The target is YtcD, a putative bacterial transcriptional regulator of the helix-turn-helix type. The site of interest is mostly helical, with a stretch of leucines and isoleucines bordered by charged side chains and a few loop residues.

Target sequence: MSKKILKKSRESYERLEQVIGCKWSVSVLEAIRMGINRPGALERSIEGISAKILSERLRKLTAYGLLDKHAFAEVPPRTEYVLTKTGESLVEIISRIQELDKEIHEAQ

Starting design, a 90-residue minibinder: SEEEILEGYVRQIIEIERNLPEEEADEKIEEIAARAGDEGNLSIFLEARKRAYERMGLTKEQKLRMLRIALRVLLRSLERRAERRARRAR

This is the structural model for those sequences.
């Protein structure tokens, strides 16, 4: 009984490692690095992502300091996301990992 | 200068990787990365790992292992900072 309560408390807070490990988090970061920086364009460019999941990922990545959110009070209003310096470093590491992993498997 | 800091990290990483068993090397490199993050030098440290890896001529598997460790360290650093910000906002 008490162990379930403690485990629930831990699991209510999604860690960044789990966020990055999710299917679309890397896709979102890579698309933003390539200049696709508006939510609507991101949704269209990332196969299979829902607007709800995209919104959740953008919010969490921003909260962790990987993205900066820029809200423009235009008519109509627009929101853009850009990588922070730390976010750029993270995406570079992930890209290098994916490249090497692919190379190792192709050499087998 | 940034270049002097970068080269200092490169030398430390190479010396550690060449002279210590894999498990001990990983621990020391993670300690340096954590300190670099606290000092605002995390991006310089990450570049230094890239250069050290290139100079050492590591296999692709060794490079992959080192990059996965760097990723884990970076993610944990960001989580700790986010947790501190959340506590202050309460």
């Amino acid at each position: 009984m008490s162990k379930k309560i403690l485990k629930k408390s831990r699991e209510s807070y999604e860690r960044l490692e789990q966020v990055i490990g999710c299917k679309w988090s890397v896709s979102v970061l890579e698309a933003i690095r390539m200049g696709i920086n508006r939510p609507g364009a991101l949704e269209r460019s990332i196969e299979g992502i829902s607007a709800k999941i995209l919104s959740e990922r953008l919010r969490k990545l921003t909260a962790y300091g990987l993205l900066d959110k820029h809200a423009f009070a235009e008519v109509p209003p627009r929101t853009e996301y850009v990588l922070t310096k730390t976010g750029e470093s993270l995406v570079e590491i992930i890209s290098r990992i994916q490249e090497l992993d692919k190379e190792i498997h192709e050499a087998q | 200068s940034e270049e002097e800091i970068l080269e200092g990290y490169v030398r430390q990483i190479i010396e550690i990787e060449r002279n210590l068993p894999e498990e001990e090397a990983d621990e020391k490199i993670e300690e340096i990365a954590a300190r670099a993050g606290d000092e605002g030098n995390l991006s310089i440290f990450l570049e230094a790992r890239k250069r050290a890896y290139e100079r050492m001529g590591l296999t692709k598997e060794q490079k992959l292992r080192m990059l996965r460790i760097a990723l884990r360290v970076l993610l944990r650093s960001l989580e700790r900072r986010a947790e501190r910000r959340a506590r202050r906002a309460r």

The binder meets the site mainly through helix 4, with some help from helix 3. Each trial alters the best design so far, called the parent, and is judged against it. All the structures and effects described here come from computation, and none from measurement.

Trial 1, L74Y versus the parent: predicted weaker. Binder L74 sits on helix 4 and rests against target T86 and L90. Tyrosine is longer and more rigid than leucine and ends in a polar hydroxyl, so it may not fit the same space. That is an inference, because the variant has no reliable modelled position on the target. The starting design remains the parent.

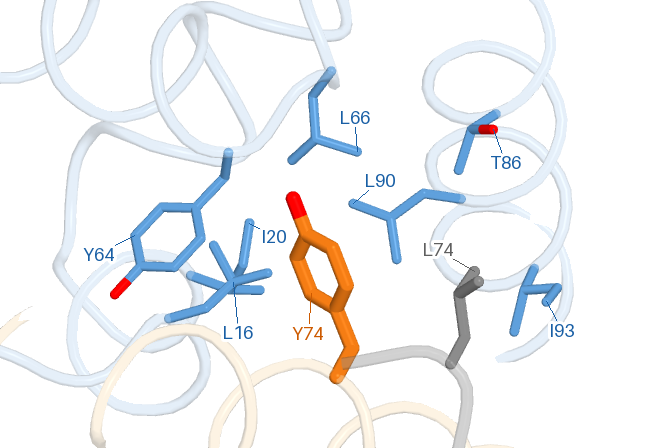
L74Y laid onto the parent's pose near target T86, L90 and I93, with the old side chain in gray, the new one in orange and target residues in blue. Each close-up shows one of several predicted models, with close polar atoms joined by dashes; some don't hold up in repeat predictions, and the text doesn't count them.

In trial 2, R85Y is a predicted loss for binding. Near the end of helix 4, binder R85 donates a hydrogen bond to the backbone of target A63. Arginine's long, flexible chain is well suited to reaching a backbone carbonyl, and a stiff ring may be unable to copy that geometry. Where the tyrosine would actually lie is uncertain, and R85 stays.

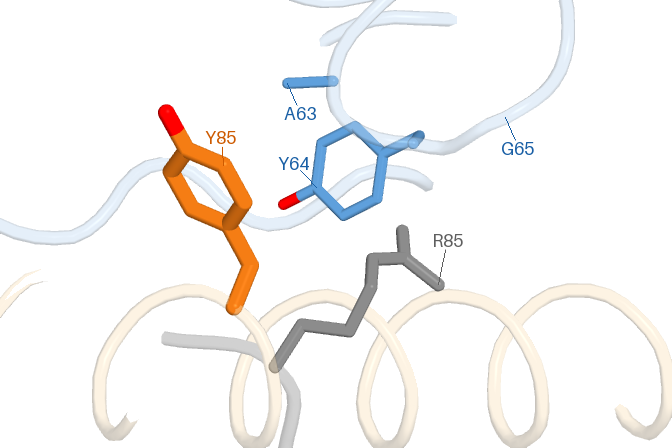
R85Y overlaid on the parent's pose, beside target A63, Y64 and G65.

When L64I is introduced in trial 3, the complex is predicted to be weaker. Binder L64, early in helix 4, nestles against target I97 and I104, whereas the variant cannot be placed with confidence. Isoleucine has the same atoms as leucine but branches closer to the backbone, which alters its outline and suits a helix less well. Hydrophobicity alone is apparently not enough here, and the leucine is kept.

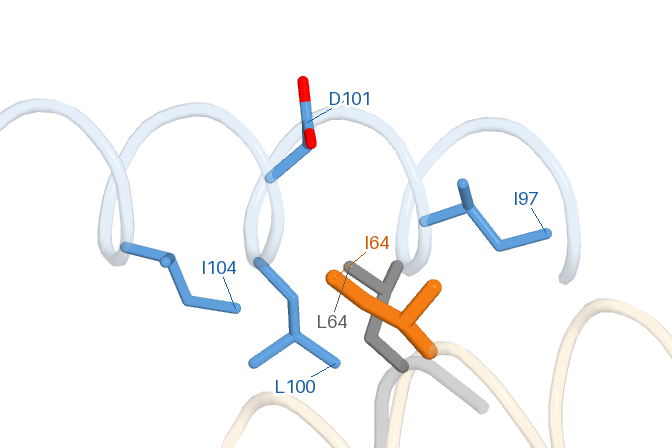
L64I superimposed on the parent's pose, with target I97, L100, D101 and I104.

Trial 4 puts R68Y to the target: a probable impairment of computed binding. On helix 4, binder R68 forms a salt bridge with target D101, a pairing of opposite charges that neutral tyrosine cannot reproduce. The variant settles into no dependable arrangement, which suggests that this particular parent relies on the bridge. The change is dropped.

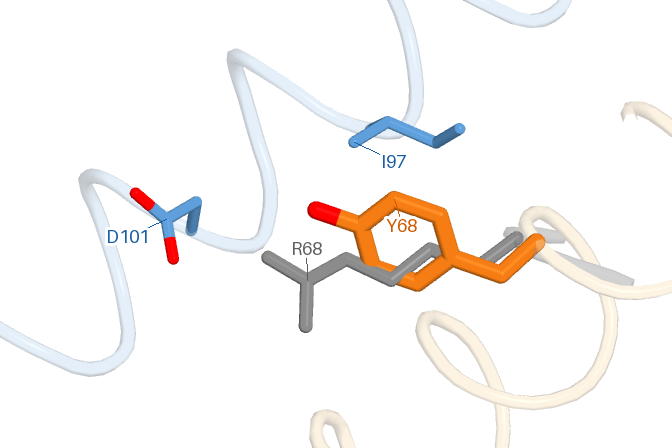
R68Y laid onto the parent's pose, next to target I97 and D101.

If L78S is built into the binder, as in trial 5, the target is expected to find it a looser partner. Binder L78 reaches from helix 4 to target L16, L66 and T86, which are far apart in sequence but converge in the fold. Small, polar serine would probably leave that hollow unfilled, although the variant's placement is too uncertain to show it. L78 stays.

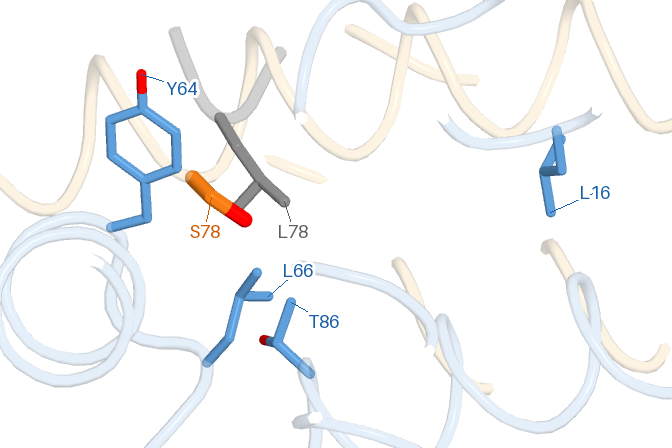
L78S among target L16, Y64, L66 and T86.

Trial 6, Y53E versus the parent: predicted much stronger. Binder Y53, on helix 3, has no lasting contact with the target, while the new glutamate forms a salt bridge with target R96. In the starting design that arginine lies close to binder K50, another positive charge, and in the variant binder R49 is nearby as well. A negative charge among them plausibly adds attraction and also eases repulsion. Y53E is carried forward in the new parent.

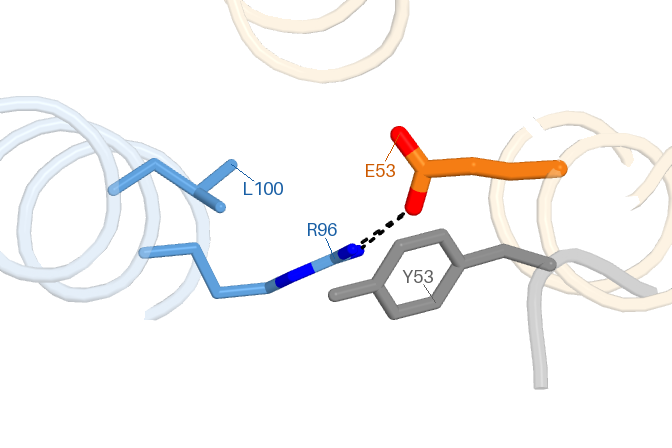
Y53E with target R96 and L100.

In trial 7, the pair R72V and E79M is a large predicted loss for binding. Both lie on helix 4. Binder R72 makes no consistent target contact, but E79 leans on target R15 and Y64 and forms a salt bridge with that arginine. Losing the bridge is a tempting explanation, yet valine is also a poorer helix former than arginine. With the changes made together and no trustworthy model of the complex, the blame cannot be divided. Neither is kept.

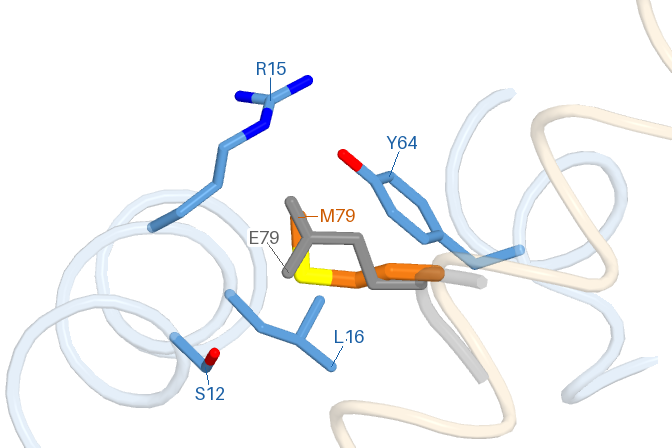
E79M with target S12, R15, L16 and Y64.

When L71V is introduced in trial 8, the modelled complex is weaker. Binder L71, midway along helix 4, touches target I94 and I97 in the parent; the valine touches target I93 instead. Valine is one carbon shorter, so it probably cannot reach as far into this hydrophobic surface, and its new contact does not seem to compensate. The parent keeps L71.

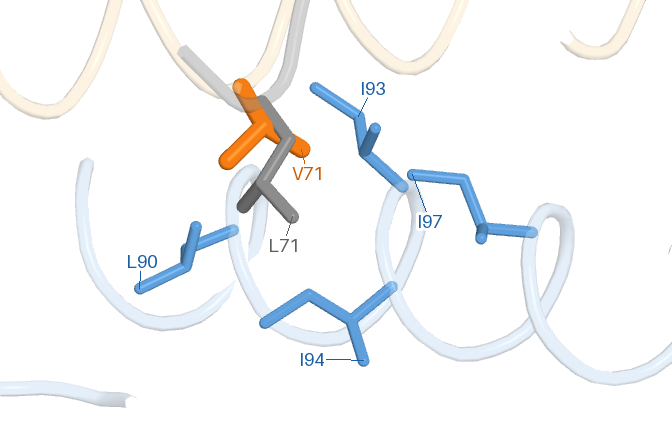
L71V facing target L90, I93, I94 and I97.

Trial 9 tests L67R on the target: a probable impairment, and a large one by prediction. Binder L67, on helix 4, lies against target R96 and I97. Arginine would bring a positive charge beside both a like charge and a hydrophobic side chain, and might compete with target R96 for binder E53. These are chemical expectations only, since no convincing bound arrangement emerges. The change is discarded.

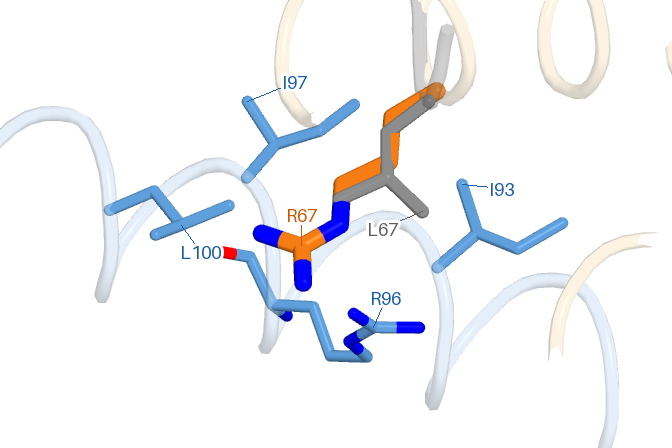
L67R overlaid on the parent's pose, with target I93, R96, I97 and L100.

If R76V and A82H are engineered into the binder, as in trial 10, the target is predicted to find it an essentially unchanged partner. Position 76 on helix 4 has no regular target contact as either arginine or valine. Farther along, binder H82 rests on target Y64 just as the alanine does, and binder E79 picks up a contact with target S12. There seems to be room for a larger side chain at 82, but the pair brings no clear benefit and is not retained.

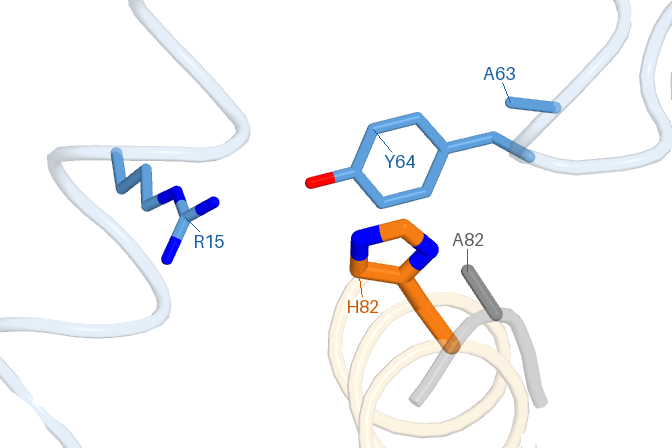
A82H near target R15, A63 and Y64.

Trial 11, R68Y versus the parent that now carries E53: predicted about equivalent. In this parent, binder R68 only grazes target I97 and D101. The tyrosine hydrogen-bonds to target S9 and lies against target S9, Y13 and I97, while binder A70 gains a contact with target I93. Compare trial 4, where the same change removes a salt bridge. Here there may be less to lose, and E53 may help hold the complex in place. A change's effect can depend on its parent. R68 stays.

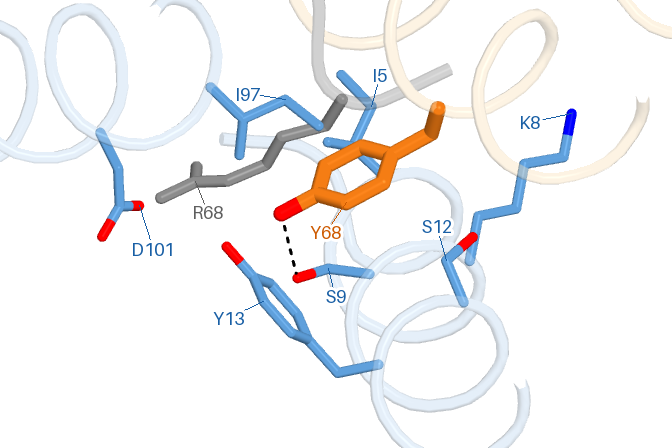
R68Y with target residues including S9, Y13, I97 and D101.

In trial 12, K60Y is a large loss for computed binding. Binder K60, at the start of helix 4, does two jobs: it lies along target L100, E103 and I104, and its charged tip pairs with target E103. Tyrosine offers a nonpolar surface but neither the charge nor the flexibility, which may be why the variant finds no well-defined position. The lysine is kept.

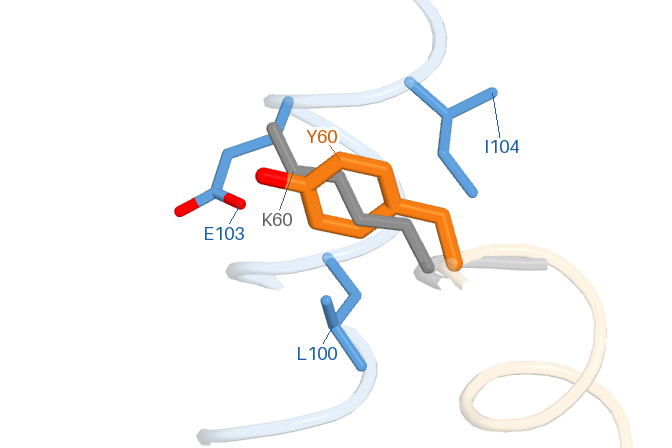
K60Y superimposed on the parent's pose, beside target L100, E103 and I104.

When A34V is introduced in trial 13, the predicted complex is about as tight as before. Binder position 34 is on helix 2, away from the interface, and neither alanine nor valine engages the target. The binder appears to tolerate the extra bulk without profiting from it, so the parent stands.

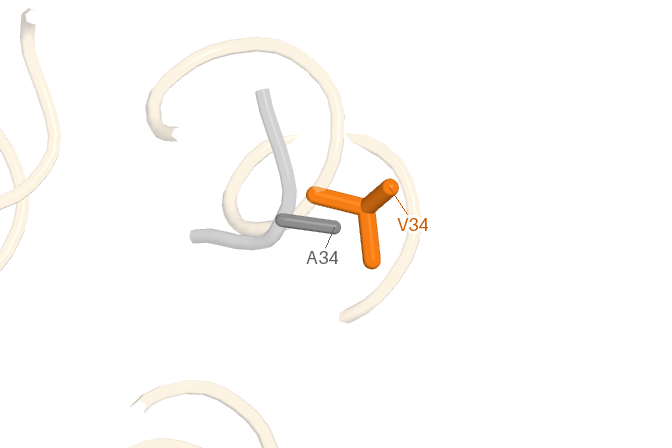
A34V, with no target residue close enough to be drawn.

Trial 14 tries R81H on the target: a probable wash in modelled binding. Binder R81, on helix 4, just brushes target T86, and the shorter histidine makes no persistent contact. So marginal a touch presumably contributes little, even though it lies at the edge of the site. The parent is unchanged.

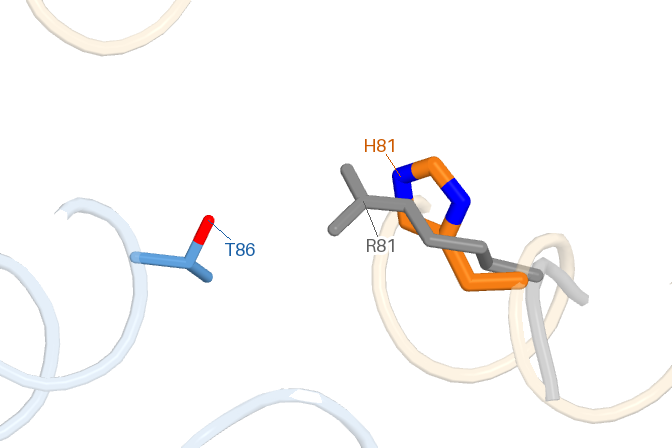
R81H near target T86.

If S43L and G57K are built in together, as in trial 15, the target is expected to find the binder a much tighter partner. On helix 3, binder S43 lightly touches target K85, and leucine extends that light contact to target T86 and S89. Binder position 57, in the loop before helix 4, has no settled target contact before or after. Leucine may cover more of the site's rim or steady its helix, and lysine may alter the loop, but such faint contacts do not explain so large a gain. Neither change can be credited alone, and both pass into the new parent.

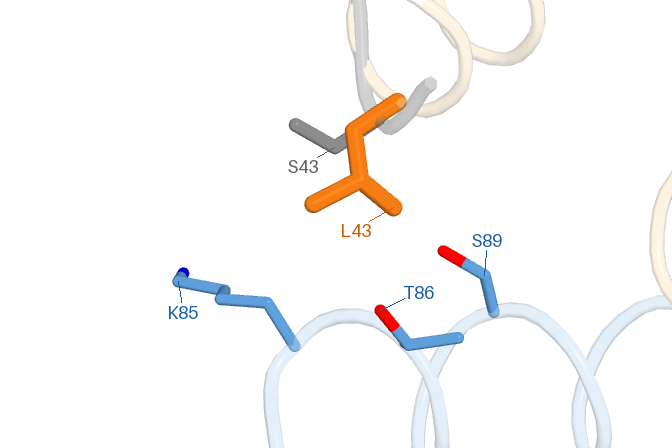
S43L alongside target K85, T86 and S89.

Trial 16, L46I with R85I versus the parent: predicted much weaker. Binder L46, on helix 3, skims target S89 and I93, and isoleucine retains only the touch on the latter. At binder position 85, isoleucine cannot make arginine's hydrogen bond to the backbone of target A63. That loss fits with trial 2, but both changes also bring branching close to a helical backbone, and either could be responsible. Both are dropped.

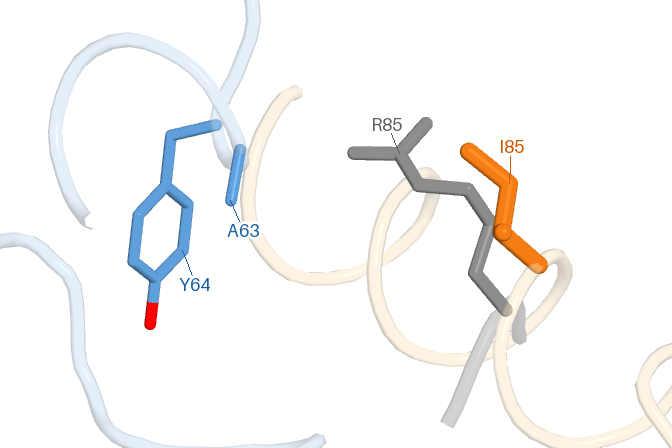
R85I with target A63 and Y64.

In trial 17, A33G is a predicted gain for binding. Binder position 33, on helix 2, does not engage the target in either form. The differences appear elsewhere: binder L43 now sits against target T86, and binder L74 against target T86 and S89. Removing a methyl group may let the helices settle differently, though glycine usually destabilizes a helix and the cause remains unclear. A33G joins the parent.

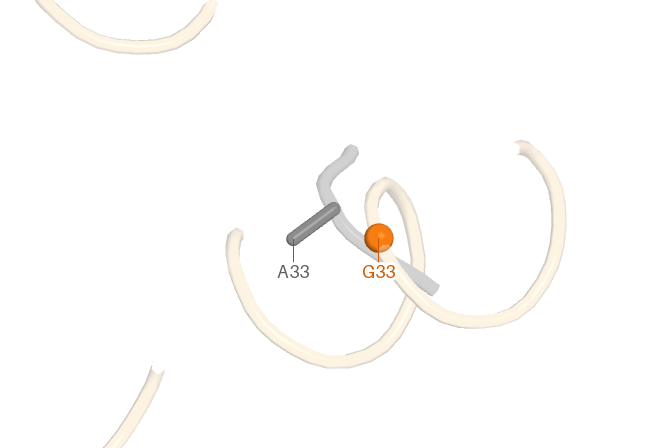
A33G, with no target residue near enough to appear.

When L74Y is introduced into this parent in trial 18, the complex is predicted to be far weaker. Binder L74 now fits against target T86, S89 and L90, and with tyrosine the binder's position again becomes uncertain. The change fares poorly here and in trial 1, which suggests a local mismatch that gains elsewhere do not offset. L74 stays.

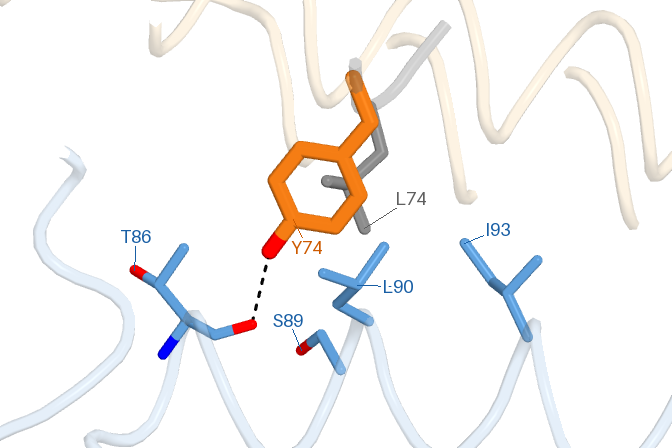
L74Y laid onto the parent's pose, with target T86, S89, L90 and I93.

The best design of the series is the one from trial 17, carrying A33G, S43L, Y53E and G57K. It is predicted to bind far better than the starting design, and its interface is modelled with confidence.

Its sequence: SEEEILEGYVRQIIEIERNLPEEEADEKIEEIGARAGDEGNLLIFLEARKRAEERMKLTKEQKLRMLRIALRVLLRSLERRAERRARRAR

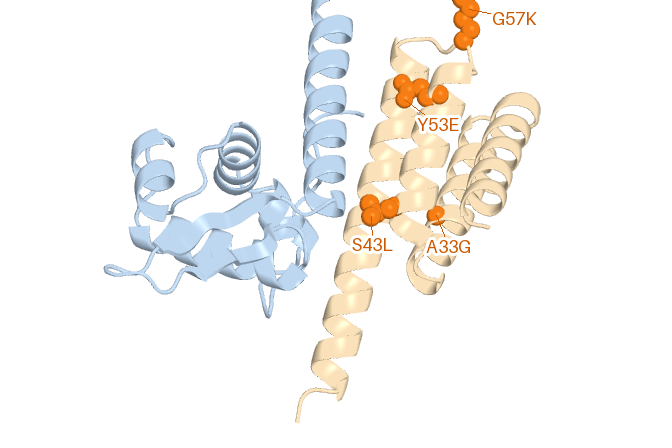
The whole final complex, with the target in pale blue, the binder in pale orange and the side chains that differ from the start as orange spheres.

For this target, the predictions favor a row of leucines along binder helix 4. Binder L64, L67 and L71 cover the surface around target I97, L74 meets target T86, S89 and L90, and L78 lies between target L16, L66 and T86. Every replacement tried at these positions lowers predicted binding. Binder L75 continues the row against target L16 and I20, though it is never varied.

Around that core, the predictions favor complementary charges, above all a glutamate at binder position 53 for target R96 and a lysine at 60 for target E103. Binder K50 and R68 also pair with target E92 and D101, respectively, although the first is untested and the need for the second depends on the parent. Binder E79 and R85 look worth keeping, with the cautions that E79 is changed only in a pair and that the R85 hydrogen bond is absent from the final model. Binder L43 and K57 are favored together, as is G33, for reasons the contacts leave open, while positions 34, 76, 81 and 82 tolerate the changes tried. What the predictions advise avoiding is an aromatic ring in place of binder K60 or R85, and any shortening, rebranching, added bulk or added charge of the kinds tried in the leucine row.